Researcher: The target is the DUF1918 domain-containing protein from Actinomycetes: MKAHVGDFLVVKGTTTDQHEQHAEIIGVRAEDGSPPYEVRWLGNGHEATVYPGTDALVVSAAEHAHAAERERH

The starting antibody Fv is: VH: EVQLVQSGAEVKKPGESLKISCKGSGYTFTDGLIGWVRQMPGKGLEWMGIIFPDDSDTRYSPSFQGQVTISADKSISTAYLQWSSLKASDTAMYYCARNGGNPYNIDTYAYWGQGTLVTVSS VL: QSVLTQPPSVSGAPGQRVTISCTGSSSNTGGVLIVHWYQQLPGTAPKLLIYGSNNRASGVPDRFSGSKSGTSASLAITGLQSEDEADYYCQSLGDGNVFNVFGGGTKLTVL

Modelled complex:
């Protein structure tokens, strides 16, 4: 997994009732873009350091914006 | 309610083995990580390492690598800290702690066990 | 190796404001400093107070606040009360992938 500052982390829900969680990547420690990442969660604005699991995706800001437009509106 | 319940106090001699436990309840055990923290008598908190219970991925502080073993049994929602051969310098309070907020969070410990006092003396 | 430096002790009278500093070395942060604060009352387990540098944990009074600037973070306690007498630890992710570092701790005495 590789990321740059300004990319987004998208974490899928673990049940059919849970919404995807989205975070802005605000810091990347490794030169090669590998985890961990410093993020700001969009739902509450909280900053955290995360090591994403296999159910998480990194998307560009442009792709994140396009995916949000397609999501049921 | 999220709870971490640790095994009871231990009195041991140098050279003995020991395995202490931390049982999580009130949440899906595999949705987070468990960290272990040492506090020597009268001293500060020292991060020892973490385990991701879902796949048993385990990471150690350099100071504790090779000194202890961190493990988990996700079928009973329990994490472990163990020594193959205790030393008098292992006398300390040992806490388990769980991350909070998000399952991927590796640095925020929102929930703490009550501690397990380990006393190692000849 | 990462180090977080805290003053060993601070003191204040009831009703006063105190601050506790937490200063990282250049190797504590690979990018963005994010600091968490814990309170340890005598004889008890640590308790999360502040996370993500400035967010209060559930049940923490608003007289506790956190801030950061550069490689430093600060915990402020206003309206100081006798029950605030405790040890306070800052903590962040260290230089390794998942290595965490606690500061040395600060004993707060309420006069």
């Amino acid at each position: 997994m590789k990321a740059h500052v300004g990319d987004f982390l998208v974490v899928k829900g673990t049940t059919t009732d849970q919404h995807e969680q989205h975070a802005e990547i605000i810091g990347v420690r490794a030169e090669d873009g590998s985890p961990p990442y410093e993020v700001r969660w969009l739902g509450n604005g909280h900053e955290a350091t995360v090591y994403p699991g296999t159910d998480a995706l990194v998307v560009s800001a442009a792709e994140h914006a396009h995916a949000a437009e397609r999501e049921r509106h | 309610e999220v709870q971490l319940v640790q095994s009871g106090a231990e009195v041991k001699k140098p050279g003995e083995s020991l395995k202490i436990s931390c049982k999580g309840s009130g949440y899906t055990f595999t949705d987070g990580l468990i960290g272990w923290v040492r506090q020597m008598p009268g001293k500060g908190l020292e991060w020892m390492g973490i385990i991701f219970p879902d796949d048993s991925d385990t990471r150690y502080s350099p100071s504790f690598q090779g000194q202890v073993t961190i493990s988990a049994d996700k079928s009973i929602s329990t994490a472990y800290l163990q020594w193959s051969s205790l030393k008098a310098s292992d006398t300390a309070m040992y806490y388990c702690a769980r991350n909070g907020g998000n399952p991927y969070n590796i640095d925020t410990y929102a929930y703490w066990g009550q501690g397990t006092l380990v006393t190692v003396s000849s | 190796q990462s180090v977080l430096t805290q003053p060993p002790s601070v003191s204040g009278a009831p009703g006063q404001r105190v601050t506790i500093s937490c200063t990282g070395s250049s190797s504590n942060t690979g990018g963005v400093l994010i600091v968490h604060w814990y309170q340890q009352l005598p004889g008890t387990a640590p308790k999360l107070l502040i996370y993500g540098s400035n967010n209060r944990a559930s049940g923490v009074p608003d007289r506790f606040s956190g801030s950061k600037s550069g490689t430093s973070a600060s915990l402020a306690i206003t309206g100081l009360q006798s029950e605030d007498e405790a040890d306070y630890y800052c903590q962040s992710l260290g230089d390794g992938n998942v290595f965490n570092v606690f500061g040395g701790g600060t004993k707060l005495t309420v006069l």

Modeller: All structures and outcomes here come from computation, not from experiment.

Researcher: Numbering each chain sequentially, are light-chain N55S and N97D together bad news for binding?

Modeller: No, predicted binding rises, and this mutant becomes the working design. In CDR-L2, Asn55 rests against target His46, which the shorter serine only grazes. In CDR-L3, Asn97 lies against target Pro36, while aspartate finds no lasting partner. Elsewhere, heavy-chain Arg59 gains packing and a hydrogen bond with target Tyr51, and light-chain Phe99 meets Pro36. Light-chain Val98 leaves that tyrosine, and light-chain Leu93 loses its backbone hydrogen bond to target Arg29. The benefit may come from this rearrangement, and neither mutation can be credited alone.

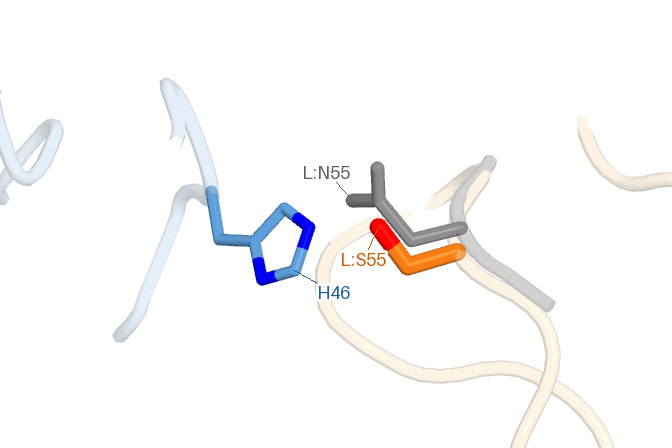
Light-chain N55S beside target His46, with the old side chain gray, the new one orange and the target's residues blue. Throughout, dashed lines are the polar contacts of just the one model drawn; the text goes by what most predictions agree on, which may be fewer bonds.

Researcher: Heavy-chain Y104I: good idea or bad idea?

Modeller: Bad idea; predicted binding drops. In CDR-H3, Tyr104 nestles against target Val11, Val50, Tyr51, Pro52 and Gly53, hydrogen-bonds to Asp55 and pairs its backbone with that of Tyr51. The isoleucine mutant cannot be placed reliably, plausibly because it lacks both the flat ring and the hydroxyl.

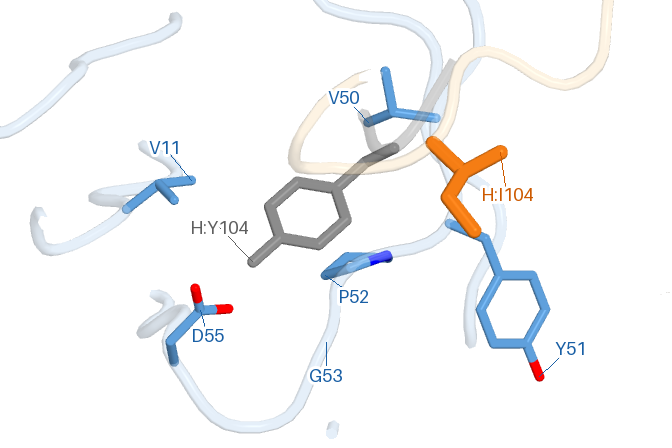
Heavy-chain Y104I with target Val11, Val50, Tyr51, Pro52, Gly53 and Asp55.

Researcher: Does light-chain G94A make this a better binder?

Modeller: No, it is predicted to be a worse one. This CDR-L3 position keeps its backbone hydrogen bond to target Arg29, which also gains contacts with light-chain Thr29 and Leu93. However, light-chain Val98 replaces heavy-chain Arg59 at target Tyr51, and light-chain Phe99 leaves target Pro36. The added methyl may shift the loop, undoing the earlier rearrangement.

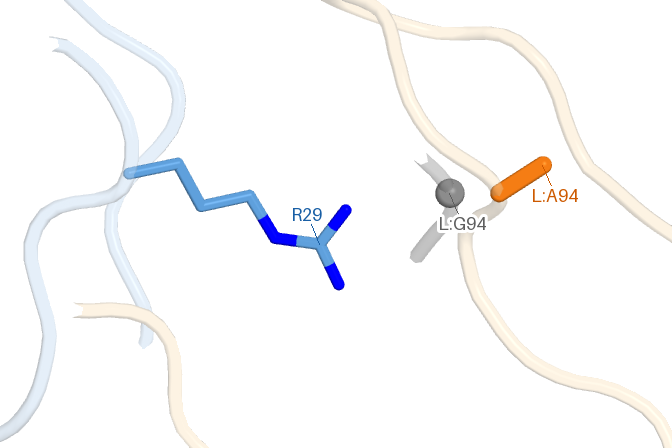
Light-chain G94A beside target Arg29.

Researcher: Does the heavy-chain N105F mutant hold onto the target as well as the working design?

Modeller: No, it is expected to hold on far less well. Asn105 in CDR-H3 only brushes target Trp41, Ala48, Thr49 and Val50, and with phenylalanine no dependable binding arrangement emerges. There may be too little room for an aromatic ring.

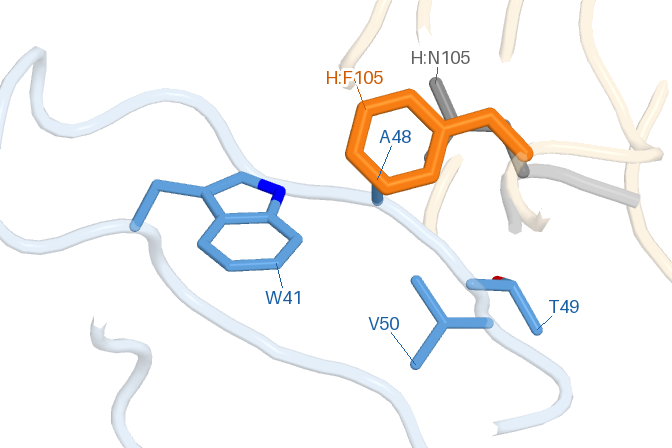
Heavy-chain N105F among target Trp41, Ala48, Thr49 and Val50.

Researcher: Is heavy-chain I106V bad news for binding?

Modeller: Yes, modelled binding suffers. Ile106 in CDR-H3 presses against target Pro36, Thr49 and Tyr51. Valine keeps the packing and backbone pairing with Thr49 but, one carbon smaller, misses the other two. Heavy-chain Arg59 also stops leaning on target Tyr51. Isoleucine's extra hydrophobic reach seems to matter.

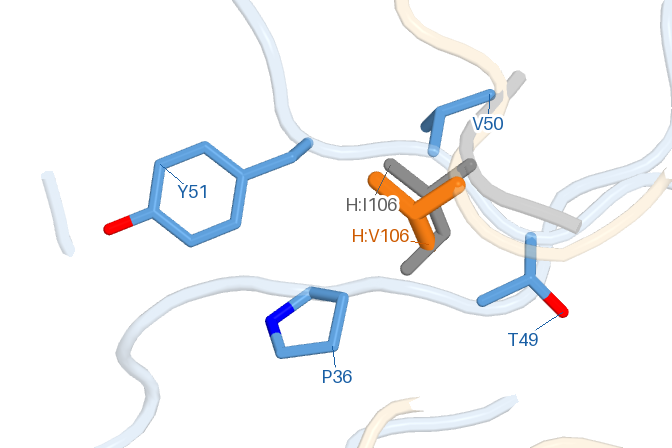
Heavy-chain I106V with target Pro36, Thr49, Val50 and Tyr51.

Researcher: Is heavy-chain N105Y a good idea or a bad one?

Modeller: A bad one; predicted affinity falls sharply. Asparagine's light touch on target Trp41 and the Ala48 to Val50 strand gives way to a complex too uncertain to read. Tyrosine fares like phenylalanine, which supports the inference that bulk is the trouble.

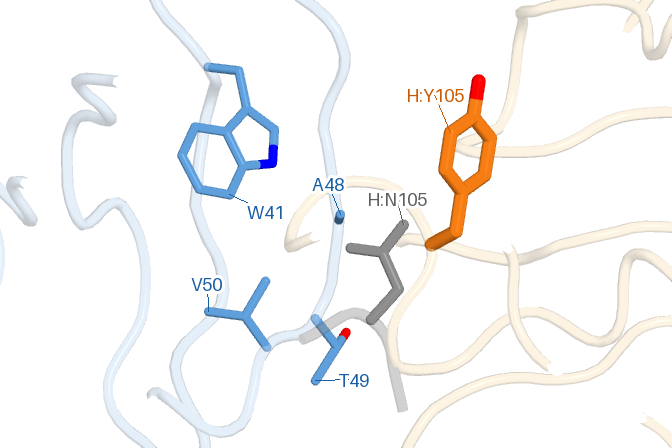
Heavy-chain N105Y laid onto the working design's pose, with target Trp41, Ala48, Thr49 and Val50.

Researcher: Does heavy-chain N102L improve the binder?

Modeller: No, it makes for a far worse one in the predictions. Asn102 in CDR-H3 hydrogen-bonds to target Gln21 and sits against Trp41. Leucine is similar in size, but its side chain cannot hydrogen-bond, which may be why the mutant has no convincing placement.

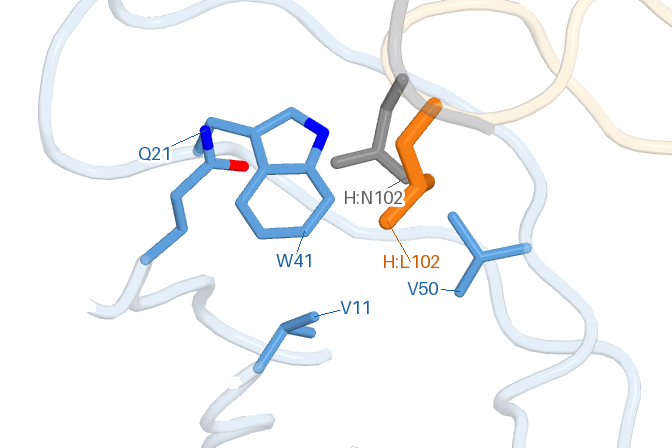
Heavy-chain N102L with target Val11, Gln21, Trp41 and Val50.

Researcher: With light-chain G52Y, does the antibody hold on as well as before?

Modeller: No, its computed hold is much weaker. Gly52 in CDR-L2 just skims target Glu47. The mutant's contacts are unresolved, but a large ring where there is normally no side chain could crowd that target strand.

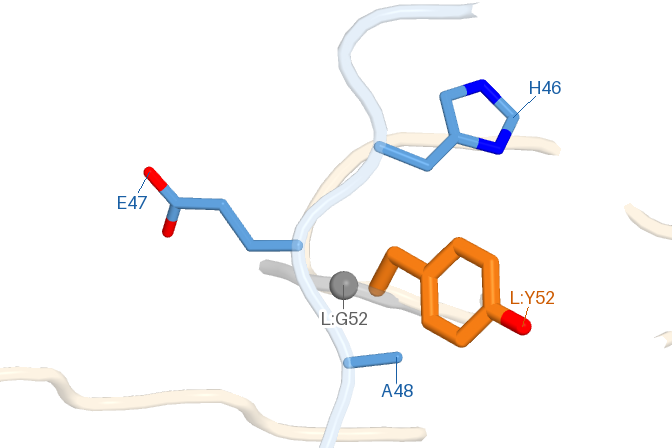
Light-chain G52Y near target His46, Glu47 and Ala48.

Researcher: Does heavy-chain N102I spell trouble for binding?

Modeller: Yes, predicted binding suffers badly. No trustworthy arrangement replaces asparagine's contacts with target Gln21 and Trp41. Two differently shaped hydrophobic residues fare alike here, suggesting that the polar amide matters.

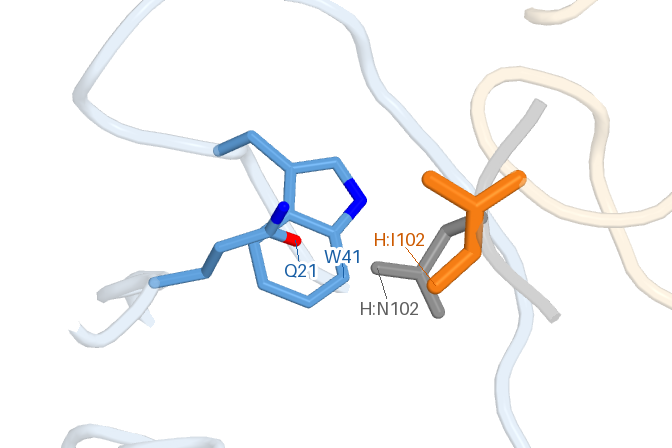
Heavy-chain N102I beside target Gln21 and Trp41.

Researcher: Heavy-chain Y104V with light-chain T29W: good idea or bad?

Modeller: Bad; modelled binding drops steeply, and the mutant has no clear position on the target. Valine probably cannot span tyrosine's patch or reach target Asp55. In CDR-L1, tryptophan adds bulk where Thr29 only grazes target Arg29. The two effects cannot be separated.

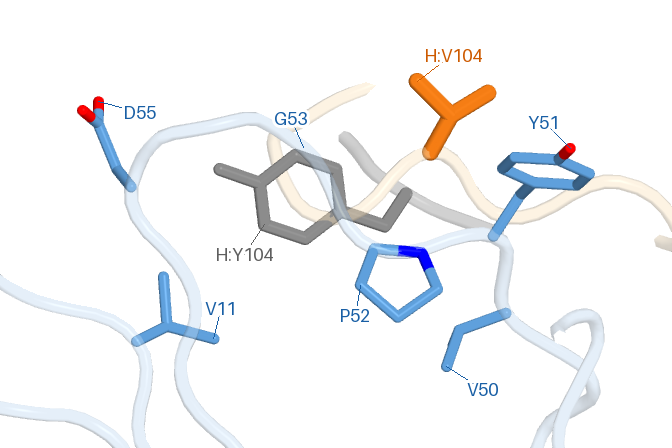
Heavy-chain Y104V with target Val11, Val50, Tyr51, Pro52, Gly53 and Asp55.

Researcher: Do heavy-chain N105S and light-chain V32K make a better binder?

Modeller: No, a much worse one is predicted, with no reliable complex. Serine shortens a residue that scarcely meets the target. In CDR-L1, Val32 makes a hydrophobic contact with target Ile26, which a long, charged lysine might spoil. Either mutation, or both, could be responsible.

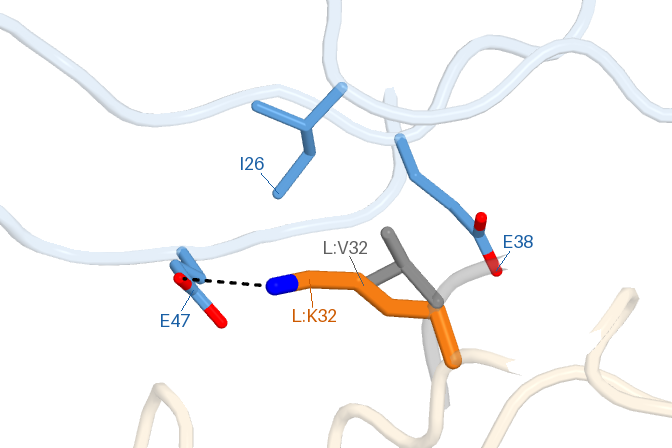
Light-chain V32K with target Ile26, Glu38 and Glu47.

Researcher: Does the heavy-chain Y104E mutant keep its grip on the target?

Modeller: No, its expected grip is far weaker, and its placement is uncertain. Glutamate removes the ring that covers target Val11, Val50 and Pro52, and would bring a negative charge near target Asp55. Lost packing and repulsion are both plausible causes.

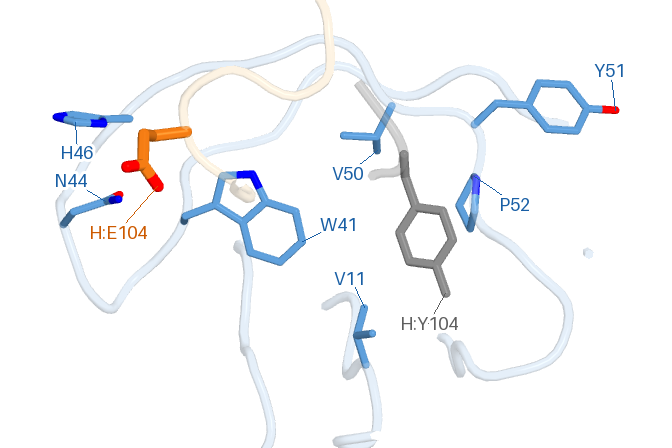
Heavy-chain Y104E laid onto the working design's pose, with target residues including Val11, Trp41, Val50, Tyr51 and Pro52.

Researcher: Is heavy-chain N105V bad news for binding?

Modeller: No, good news: predicted binding rises, and valine joins the working design. Where asparagine only brushes the surface, valine settles against target Ala48. A compact side chain apparently fits where the aromatic rings do not.

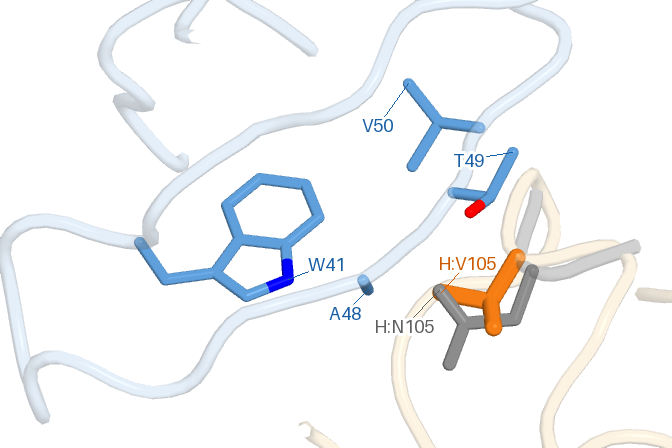
Heavy-chain N105V among target Trp41, Ala48, Thr49 and Val50.

Researcher: Heavy-chain V105D: good idea or bad idea?

Modeller: Good idea; computed affinity rises, and the working design now takes aspartate. It gives up valine's packing, only skimming target Ala48, Thr49 and Val50. Meanwhile, heavy-chain Pro103 meets target Trp41, and heavy-chain Tyr104 gains target Val50 and Ala56. Heavy-chain Arg59 loses its packing with target Tyr51, and heavy-chain Asp107 loses packing with target Thr49 and a hydrogen bond to its backbone. The gain may reflect how the loop sits, since aspartate's own contacts do not explain it.

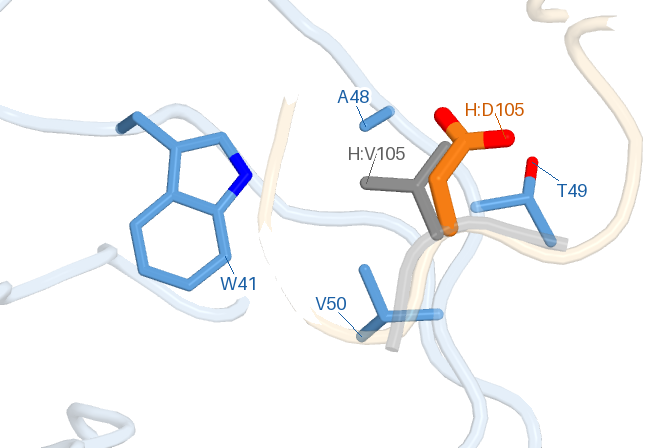
Heavy-chain V105D among target Trp41, Ala48, Thr49 and Val50.

Researcher: Does heavy-chain Y104W make this a better binder?

Modeller: No, it is predicted to be a far worse one. Tryptophan keeps the backbone pairing with target Tyr51 and most of the packing, and reaches target Trp41. Light-chain Thr29 and Ser55 even gain hydrogen bonds to target Arg29 and His46, respectively. But the larger ring leaves target Gly53 and rests against Asp55 without hydrogen-bonding, while heavy-chain Pro103 comes away from Trp41. Tyrosine's shape and hydroxyl seem to outweigh the added contacts.

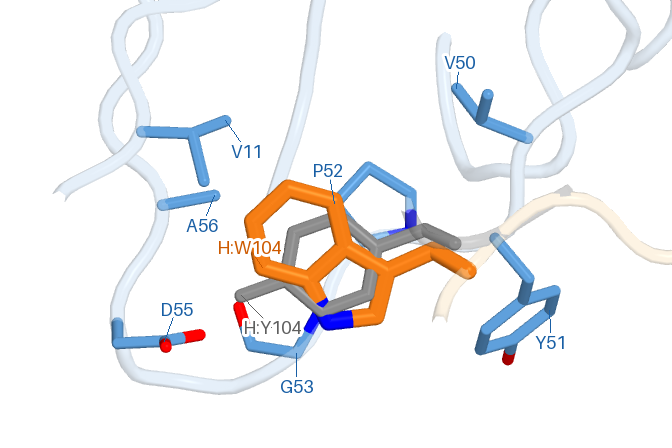
Heavy-chain Y104W with target Val11, Val50, Tyr51, Pro52, Gly53, Asp55 and Ala56.

Researcher: Which design ranks highest overall?

Modeller: The one carrying light-chain N55S and N97D with heavy-chain N105D. It is predicted to bind far better than the start, with moderate confidence in its interface. Its sequence is: VH: EVQLVQSGAEVKKPGESLKISCKGSGYTFTDGLIGWVRQMPGKGLEWMGIIFPDDSDTRYSPSFQGQVTISADKSISTAYLQWSSLKASDTAMYYCARNGGNPYDIDTYAYWGQGTLVTVSS VL: QSVLTQPPSVSGAPGQRVTISCTGSSSNTGGVLIVHWYQQLPGTAPKLLIYGSNSRASGVPDRFSGSKSGTSASLAITGLQSEDEADYYCQSLGDGDVFNVFGGGTKLTVL

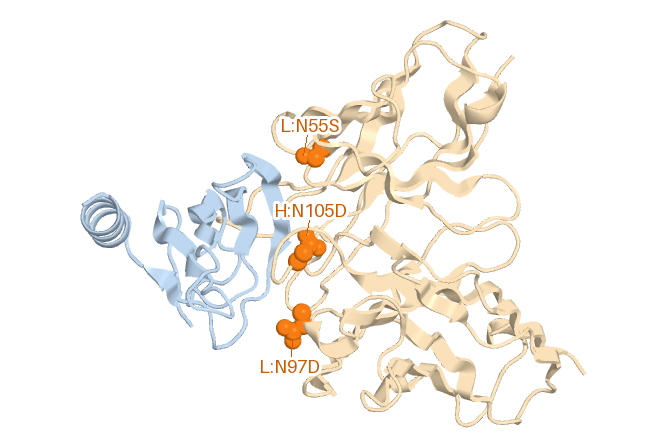
The final complex, with the target pale blue, the binder pale orange and side chains that differ from the start as orange spheres.

Researcher: What does this target want from a binder?

Modeller: The predictions favor a CDR-H3 whose backbone pairs with target Thr49 and Tyr51. On the heavy chain, they favor Tyr104 for its ring and its hydrogen bond to target Asp55, Ile106 for hydrophobic reach, and polar Asn102 beside target Trp41. Heavy-chain position 105 does best with a compact residue, aspartate ahead of valine and then asparagine.

On the light chain, hydrophobic Val32, Ile34, Leu93 and Phe99 cover the neighbouring surface, while light-chain Tyr51 hydrogen-bonds to target His46 and light-chain Lys68 forms a salt bridge with target Glu47, though no mutant isolates these roles. The predictions argue against aromatic rings at heavy-chain 105, hydrophobic replacements for heavy-chain Asn102, replacing heavy-chain Tyr104, shortening heavy-chain Ile106, and enlarging light-chain Gly52 or Gly94.